Target, the L-lactate utilization operon repressor from Eubacteriales: MNGMPVGNVLQKDHLYEQVADLLEQQILNNYEDGARLPSEQHLAEEYSVSRTIIRESLKLLKERGLIDSKTGSGSYVTRPEAQNIADVVYRIIQMDQIDYVSVFDMRMILEMESISRAVNHVTTAEMKEMEHLLELLKDPKLSNEKRSKYDFSFHYMIAKASGNPLLALMTEAIGTICQEMIHKAFLLQDSLQDSIARHNLIMNAIKARDEKAAKEAMRGHLERSKRNYEEYLQRQQEG

Starting minibinder: MRPPSSDFLAALRAFLDKARRRKDRVRRNFGGDPAGRALIRELAFLARLLEREIRREERRARRARR

Computed backbone of the complex, before any changes:
Amino acid sequence: MNGMPVGNVLQKDHLYEQVADLLEQQILNNYEDGARLPSEQHLAEEYSVSRTIIRESLKLLKERGLIDSKTGSGSYVTRPEAQNIADVVYRIIQMDQIDYVSVFDMRMILEMESISRAVNHVTTAEMKEMEHLLELLKDPKLSNEKRSKYDFSFHYMIAKASGNPLLALMTEAIGTICQEMIHKAFLLQDSLQDSIARHNLIMNAIKARDEKAAKEAMRGHLERSKRNYEEYLQRQQEG
Amino acid sequence: MRPPSSDFLAALRAFLDKARRRKDRVRRNFGGDPAGRALIRELAFLARLLEREIRREERRARRARR
């Protein structure tokens, strides 16, 4: 009975994780890339912990990719640019040989979460920009490259308006793959008028601040986009 | 073929696993290379963002069950 293992004998180790979490919040909210952190002594005083705890906390922040150290010069914030993170996500998708069904499933999950969060947060200025993109998309003479770019921009603005930076990053990463799939789907006849109608349903639901309608409109749009790409693939197999 | 339900938490967990596995592979194969170290930092940062969002979504899921 007295020989039972102590449950959390590592209370000191838990403390350095707590300090690391607090420092992380400060870094994410208040520090620019390349900024120097206060000295270990200053941090120890600020958080009322030993320098040993601070060192372990800084080691954990380095493992999290948030800081780097220069011997004799201290610790510095290393904040990856959003584009670099989107590129990493993109490469993971490509190298894992994720098929188009998985890409569309991922897109559905991300964009449904994005629209659900965004519908009540899209500003008037953002709505005007989104409406402008939809007007550009109505032009039947628009090149496929521009059409794919404007379509992606509309969806990306919804992801940004969600207020969740991870949703915006993930949508950007998947958007490159989706643009290629959308381009091929637009080679099918009649897809332009259907796309215009489906984008309008999404926009109208956002203007009405109607989350249920916005989610239903987005789901229908994404399901049709997937079906169009599947039809393109079937024609390629036959030809 | 209909898409699956929007199980955002499950998707985050799957991608975190992929990011961690990729980080470990890069560390083993390219950890001594400057480009490899940069990629490890980027993967670590992505994994941390995913971990934070997973915790947030776990709290949302617990609240929704009440």
């Amino acid at each position: 009975m007295n020989g039972m293992p102590v449950g959390n004998v590592l209370q000191k180790d838990h403390l350095y994780e707590q300090v690391a979490d607090l420092l992380e919040q400060q870094i994410l909210n208040n520090y620019e890339d390349g900024a120097r952190l206060p000295s270990e002594q200053h941090l120890a005083e600020e958080y009322s912990v030993s320098r040993t705890i601070i060192r372990e906390s800084l080691k954990l922040l380095k493992e999290r990719g948030l800081i780097d150290s220069k011997t004799g010069s201290g610790s510095y914030v290393t904040r990856p640019e959003a584009q670099n993170i989107a590129d990493v996500v993109y490469r993971i998708i490509q190298m894992d040989q994720i098929d188009y069904v998985s890409v569309f499933d991922m897109r559905m999950i991300l964009e449904m979460e994005s629209i659900s969060r965004a519908v009540n947060h899209v500003t008037t200025a953002e709505m005007k920009e989104m409406e402008h993109l939809l007007e550009l998309l109505k032009d039947p003479k628009l090149s496929n490259e521009k059409r794919s770019k404007y379509d992606f921009s509309f969806h990306y603005m919804i992801a940004k308006a969600s207020g969740n930076p991870l949703l915006a990053l993930m949508t950007e990463a998947i958007g490159t793959i989706c643009q290629e799939m959308i381009h091929k789907a637009f080679l099918l006849q009649d897809s332009l008028q259907d796309s215009i109608a489906r984008h309008n349903l999404i926009m109208n639901a956002i203007k009405a601040r109607d989350e249920k309608a916005a989610k239903e409109a987005m789901r229908g749009h994404l399901e049709r986009s997937k079906r169009n790409y599947e039809e393109y693939l079937q024609r390629q197999q036959e030809g | 073929m209909r898409p699956p339900s929007s199980d955002f938490l499950a998707a985050l967990r799957a991608f975190l696993d992929k990011a961690r596995r990729r980080k470990d592979r890069v560390r083993r194969n390219f950890g001594g290379d400057p480009a490899g170290r940069a990629l490890i930092r980027e993967l670590a940062f992505l994994a941390r963002l995913l971990e934070r969002e997973i915790r947030r979504e776990e709290r949302r899921a617990r609240r929704a069950r009440r």

All structures and changes in binding described here came from computational prediction, and none was measured.

## Trial 1: A11L + A44S

In the starting binder, Ala11 on helix 1 rested against target Ile109, and Ala44 on helix 2 against target Arg64. With A11L + A44S, predicted affinity rose, and this variant became the baseline, the design on which further edits were made. Leu11 reached target Met106, Ile109 and Leu110, whereas Ser44 only grazed the target. Fuller coverage of that hydrophobic patch was the likely benefit, although the edits were not tested separately.

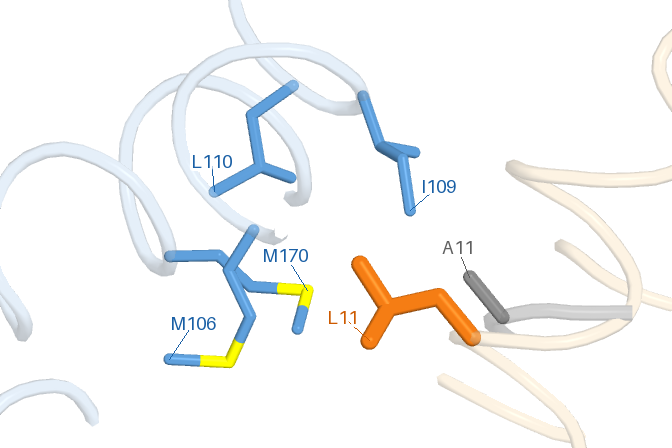
A11L, with the old side chain in gray, the new one in orange, and target Met106, Ile109, Leu110 and Met170 in blue. Here and below, any dashes link polar atoms that lie close in one sampled model; the description keeps to bonds found in a majority of the models.

## Trial 2: R41M + F45L + E53A

On binder helix 2, Arg41 formed a salt bridge with target Asp68, and Phe45 lay against Leu66, Pro80 and Ile85. Binder Glu53 paired with target Arg117, hydrogen-bonded to Asn164 and touched Leu166. R41M + F45L + E53A gave a poorer predicted binder and was discarded. Leu45 kept the same neighbors, but Met41 and Ala53 made little contact. The lost polar interactions were a plausible cause.

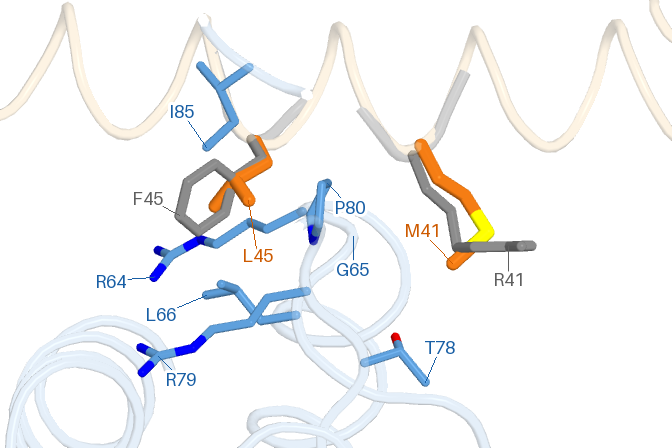
F45L and R41M beside target Arg64, Gly65, Leu66, Thr78, Arg79, Pro80 and Ile85.

## Trial 3: R22W + R41G + L49M

Before these edits, binder Arg22 touched target Met95, Arg41 paired with target Asp68, and Leu49 scarcely reached target Leu166 and Leu169. The variant came out ahead in the prediction and became the baseline. Trp22 spread over target Val88, Arg91, Ile92 and Met95, and Met49 settled against Pro165, Leu166 and Leu169. Binder Lys23 and Arg27 also gained salt bridges to target Glu24 and Asp21, respectively. Broader nonpolar contact probably helped, and the Asp68 bridge, absent with Gly41, was evidently dispensable here.

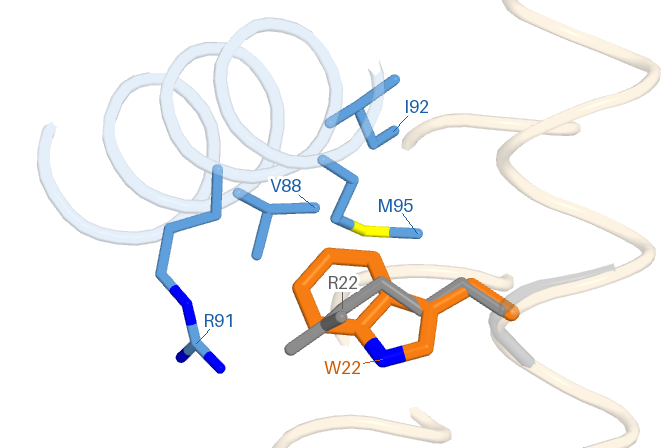
R22W, with the old binder laid onto the new pose, beside target Val88, Arg91, Ile92 and Met95.

## Trial 4: D7M + S44I + L46M + R48Y

In the baseline, binder Asp7 touched target Ile109, Ser44 now hydrogen-bonded to target Glu24, and Leu46 met target Ile85 and Val89. Binder Arg48 lay against Leu28 and Asn29, hydrogen-bonding to the latter. Predicted affinity fell with these edits, and they were dropped. Met7 made little contact, Ile44 exchanged its hydrogen bond for packing, Met46 added target Val88 and Ile92, and Tyr48 hydrogen-bonded to the target's Leu28 backbone. Binder Trp22 lost Val88 and Arg91, so the new contacts may have displaced useful ones.

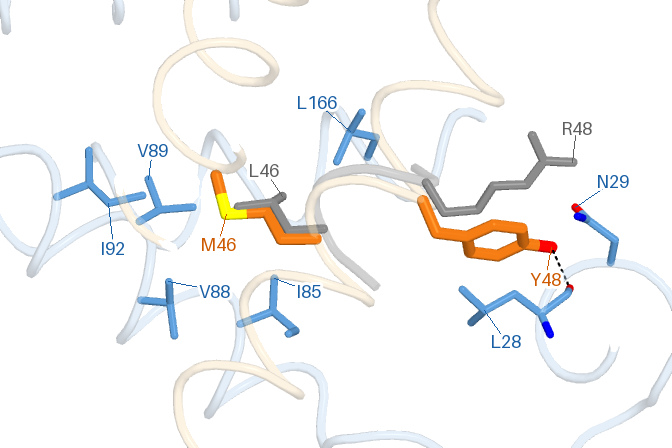
L46M and R48Y with target Leu28, Asn29, Ile85, Val88, Val89, Ile92 and Leu166.

## Trial 5: R2P + A14Y + F45Y + R48F

Of the binder residues edited, Arg2 and Ala14 had no stable target contact, Phe45 touched target Arg79, Pro80 and Ile85, and Arg48 engaged target Leu28 and Asn29. Predicted binding was improved, and all four edits were carried forward. Tyr14 hydrogen-bonded to target Asp96 and met Ile98 and Met106. Tyr45 added target Leu28, which Phe48 also touched, while Pro2 stayed free. The gain may have come from recruiting position 14 and placing aromatic rings around Leu28.

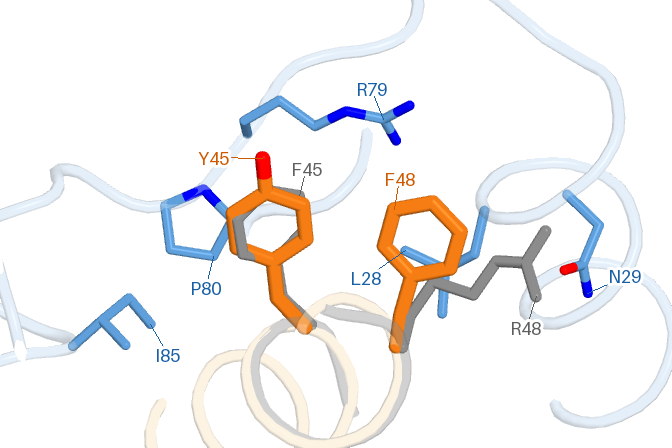
F45Y and R48F near target Leu28, Asn29, Arg79, Pro80 and Ile85.

## Trial 6: M1V + E53R

M1V + E53R changed the binder's free first residue and the glutamate that engaged target Arg117, Asn164 and Leu166. Predicted affinity decreased, so the baseline stood. Val1 found no partner. Arg53 retained Leu166 but lost the hydrogen bond and set a positive charge beside Arg117. Replacing attraction with repulsion most likely explained the result.

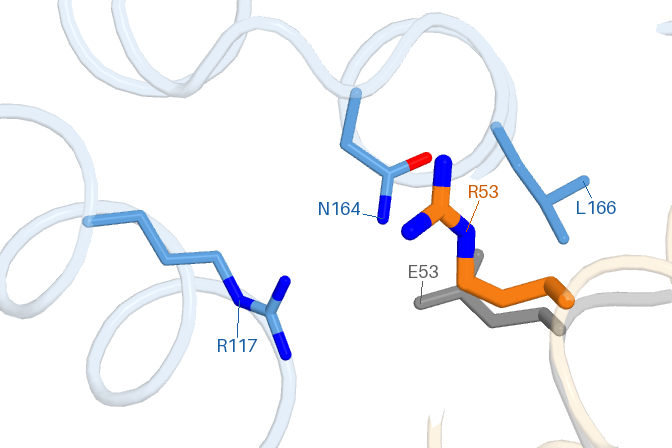
E53R next to target Arg117, Asn164 and Leu166.

## Trial 7: E42T + F48Y

Binder Glu42 lay across target Pro80, Asn84, Ile85 and Val88, and Phe48 against target Leu28. E42T + F48Y left predicted binding essentially unchanged and was not adopted. Thr42 kept all those neighbors except Pro80, Tyr48 kept Leu28, and binder Trp22 regained target Val88 and Arg91. Position 42 apparently did not need a charge, and position 48 seemed to accept either ring.

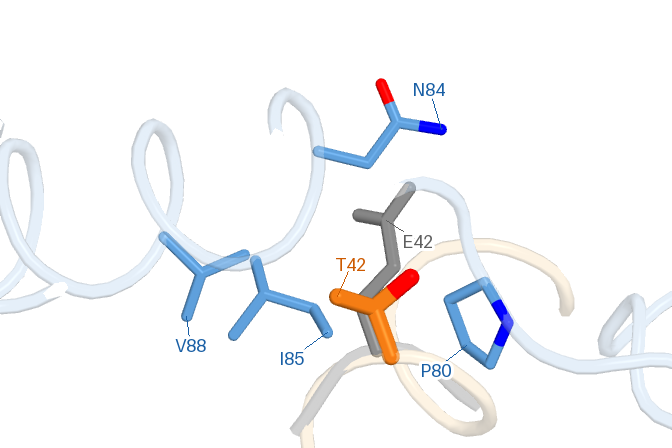
E42T with target Pro80, Asn84, Ile85 and Val88.

## Trial 8: F8Y + R37P + R55A

Binder Phe8 contacted target Ile109, Glu113 and Leu167, Arg37 touched target Leu60 and formed a salt bridge with Glu63, and Arg55 had no lasting partner. After the edits, predicted affinity stayed about level, and the baseline was retained. Tyr8 preserved the ring's contacts, Pro37 touched only Glu63, and Ala55 remained free. This suggested that the added hydroxyl was tolerated and that the Glu63 bridge contributed little.

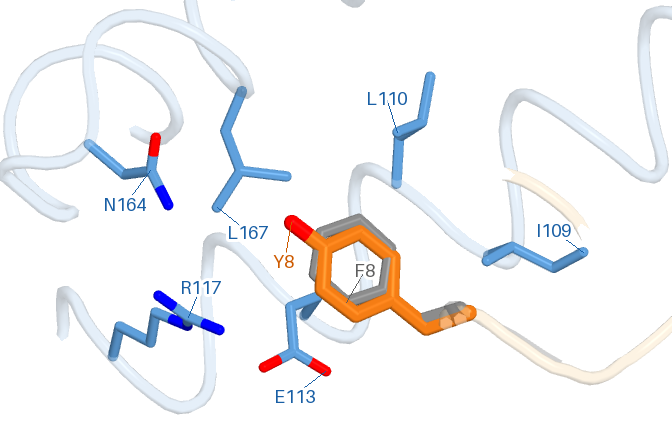
F8Y among target Ile109, Leu110, Glu113, Arg117, Asn164 and Leu167.

## Trial 9: L12T + E53I

Binder Leu12 only brushed target Leu166, while Glu53 held its polar links to target Arg117 and Asn164. With L12T + E53I, predicted affinity fell sharply, and the pair was rejected. Thr12 remained marginal, and Ile53 kept only Leu166. The binder also lost Tyr14's hydrogen bond to Asp96 and Met49's contact with Leu166. Removing the carboxylate probably hurt, and threonine, a weaker helix former, may have unsettled helix 1.

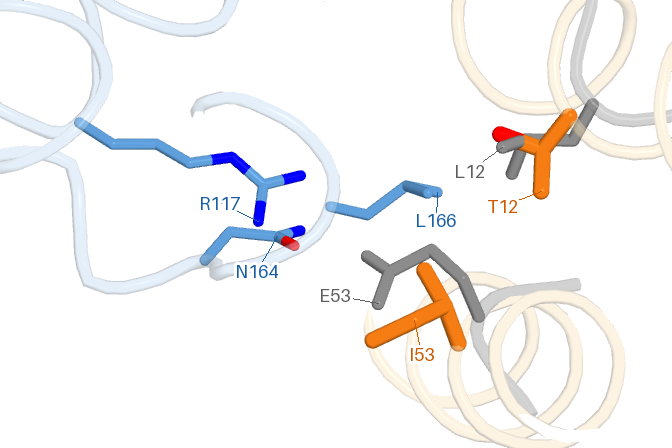
E53I and L12T near target Arg117, Asn164 and Leu166.

## Trial 10: F8L + Y14F + E42F + E57P

Binder Phe8 sat by target Ile109, Glu113 and Leu167, and Tyr14 hydrogen-bonded to target Asp96. On helix 2, Glu42 covered the patch around target Ile85, and Glu57 paired with target Arg117. The edited design came out behind in the prediction and was set aside. Leu8 and Phe42 kept their predecessors' neighbors, but Phe14 held only target Ile98, and Pro57 had no stable contact. Lost polar bonds and a proline within a helix were both plausible causes.

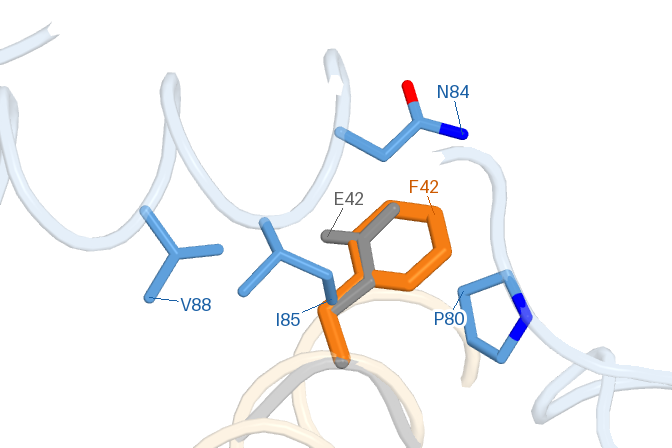
E42F beside target Pro80, Asn84, Ile85 and Val88.

## Trial 11: L11V + K18I + S44K

These edits replaced binder Leu11, which covered target Met106, Ile109 and Leu110, Lys18, which touched target Ile92 and paired with Asp96, and Ser44, which hydrogen-bonded to target Glu24. Predicted binding was reduced, and none was kept. Val11 fell short of Met106, and neither Ile18 nor binder Tyr14 bonded to Asp96. These losses seemingly outweighed Lys44's new salt bridges to target Asp21 and Glu24, which also came with a like charge near Arg64.

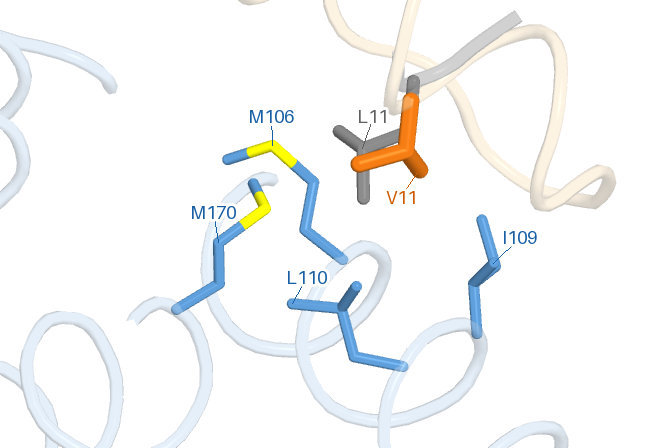
L11V with target Met106, Ile109, Leu110 and Met170.

## Trial 12: G32R + R37I + A38K

Gly32, in the loop between the binder's helices, had no consistent contact. Binder Arg37 engaged target Leu60 and Glu63, and Ala38 shared a backbone hydrogen bond with Glu63. G32R + R37I + A38K produced a better predicted binder, which became the baseline. Arg32 hydrogen-bonded to target Tyr16 and paired with Glu17, Ile37 lay against target Leu60, Glu63 and Arg64, and Lys38 made only glancing contact. The loop's new polar anchor may have helped, as may binder Trp22's return to Val88 and Arg91.

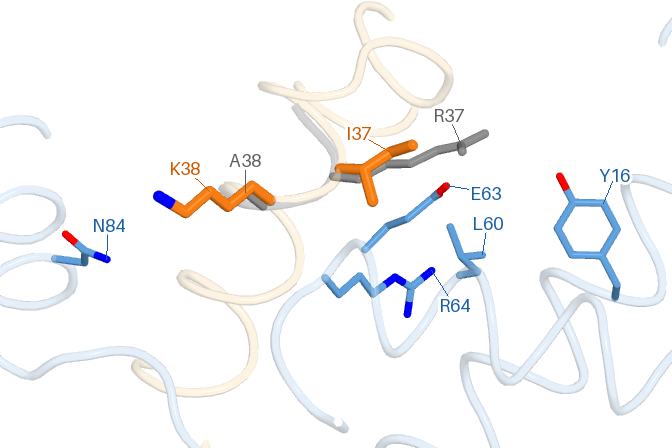
R37I and A38K with target Tyr16, Leu60, Glu63, Arg64 and Asn84.

## Trial 13: P3L + R27A + E42H

Binder Pro3 touched target Ser102 and Met106, Arg27 paired with target Asp21 close to Arg64, and Glu42 met target Pro80, Ile85 and Val88. The edits made no appreciable difference to predicted affinity and were not retained. Leu3 skimmed target Asp105, Ala27 lost contact, and His42 traded Val88 for Asn84. Relief of repulsion from Arg64 may have offset the lost salt bridge.

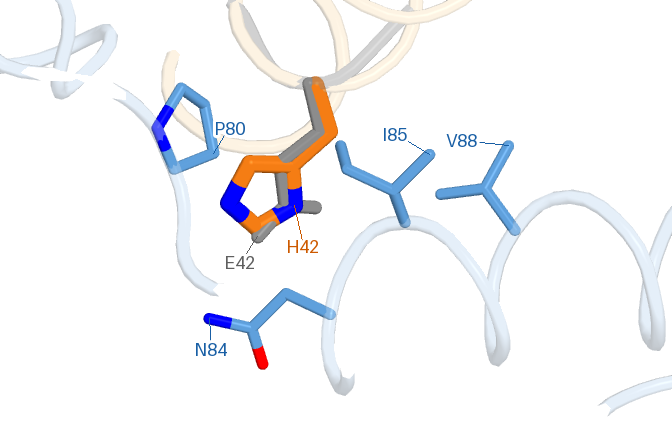
E42H near target Pro80, Asn84, Ile85 and Val88.

## Trial 14: F15Y + R27Y + L43F

Binder Phe15 nestled among target Val89, Ile92, Ile93, Met106 and Met170, while Arg27 paired with target Asp21 and Leu43 touched target Val88. Predicted affinity decreased on editing them, leaving the baseline in place. Tyr15 lost Val89 and Ile93, and Tyr27 hydrogen-bonded to Asp21. Phe43 added Ile92, while binder Trp22 lost Val88 and Arg91. A hydroxyl probably suited the nonpolar pocket poorly, though crowding by Phe43 was also possible.

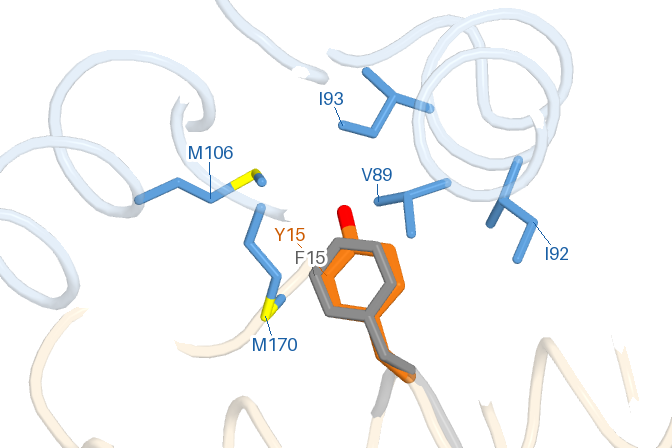
F15Y among target Val89, Ile92, Ile93, Met106 and Met170.

## Trial 15: I37T + K38W + I40Y + E53H

Binder Ile37 contacted target Leu60, Glu63 and Arg64, Lys38 was peripheral, Ile40 touched target Arg64, and Glu53 paired with target Arg117. The variant was a poorer predicted binder and was not adopted. Thr37 lost Leu60, Trp38 met target Gly65, and Tyr40 stayed on Arg64. His53 retained target Asn164 and Leu166 but not the salt bridge, again suggesting that the charge mattered, although no trial isolated it.

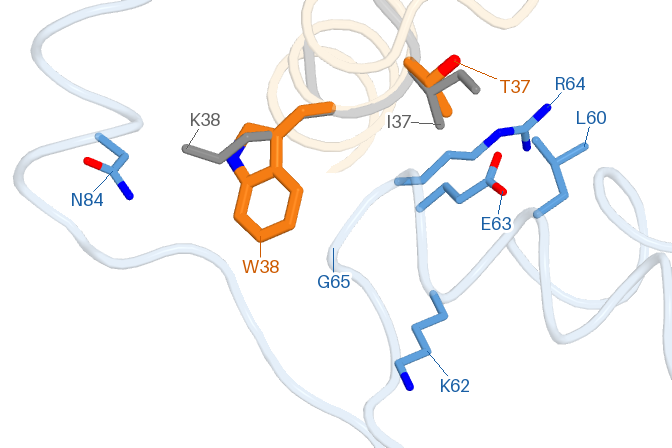
I37T and K38W beside target Leu60, Lys62, Glu63, Arg64, Gly65 and Asn84.

## Final design and target preferences

The best design came from trial 12 and combined the edits of trials 1, 3, 5 and 12. It came out far ahead of the start in the prediction, with a confidently modelled interface.

Final sequence: MPPPSSDFLALLRYFLDKARRWKDRVRRNFGRDPAGIKLIGELSYLAFMLEREIRREERRARRARR

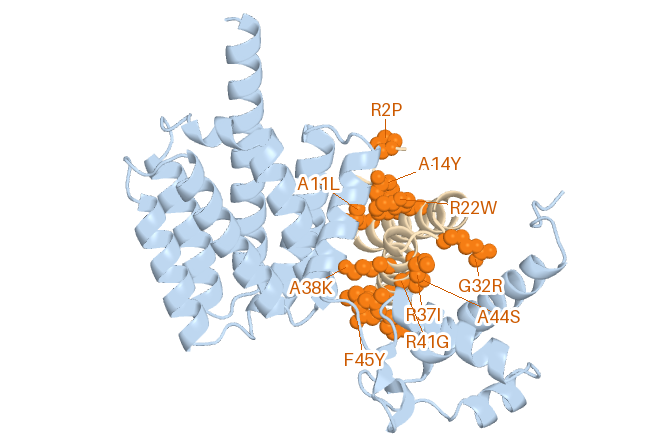
The whole final complex, with the target in pale blue, the binder in pale orange, and side chains that differ from the start as orange spheres.

Because edits always came in groups, preferences at single positions remained inferences. The predictions favored large hydrophobic side chains on binder helix 1: Phe8 and Leu11 around target Ile109, Phe15 in the pocket by Val89 and Ile93, and Trp22 over Ile92 and Met95. On helix 2, they favored Ile37 by target Leu60, rings at positions 45 and 48 near Pro80 and Leu28, Leu46 on Ile85 and Val89, and Met49 on Leu166.

Around this core they favored complementary polar groups: binder Glu53 facing target Arg117 and Asn164, Tyr14 and Lys18 facing Asp96, Ser44 facing Glu24, and Arg32 facing Tyr16 and Glu17. Binder positions 27 and 42 appeared more tolerant. The change most consistently disfavored was replacing Glu53. Reduced predicted binding also accompanied a smaller residue at position 11, a hydroxyl at 15, bulkier residues at 44, proline at 57 and loss of the bonds to target Asp96.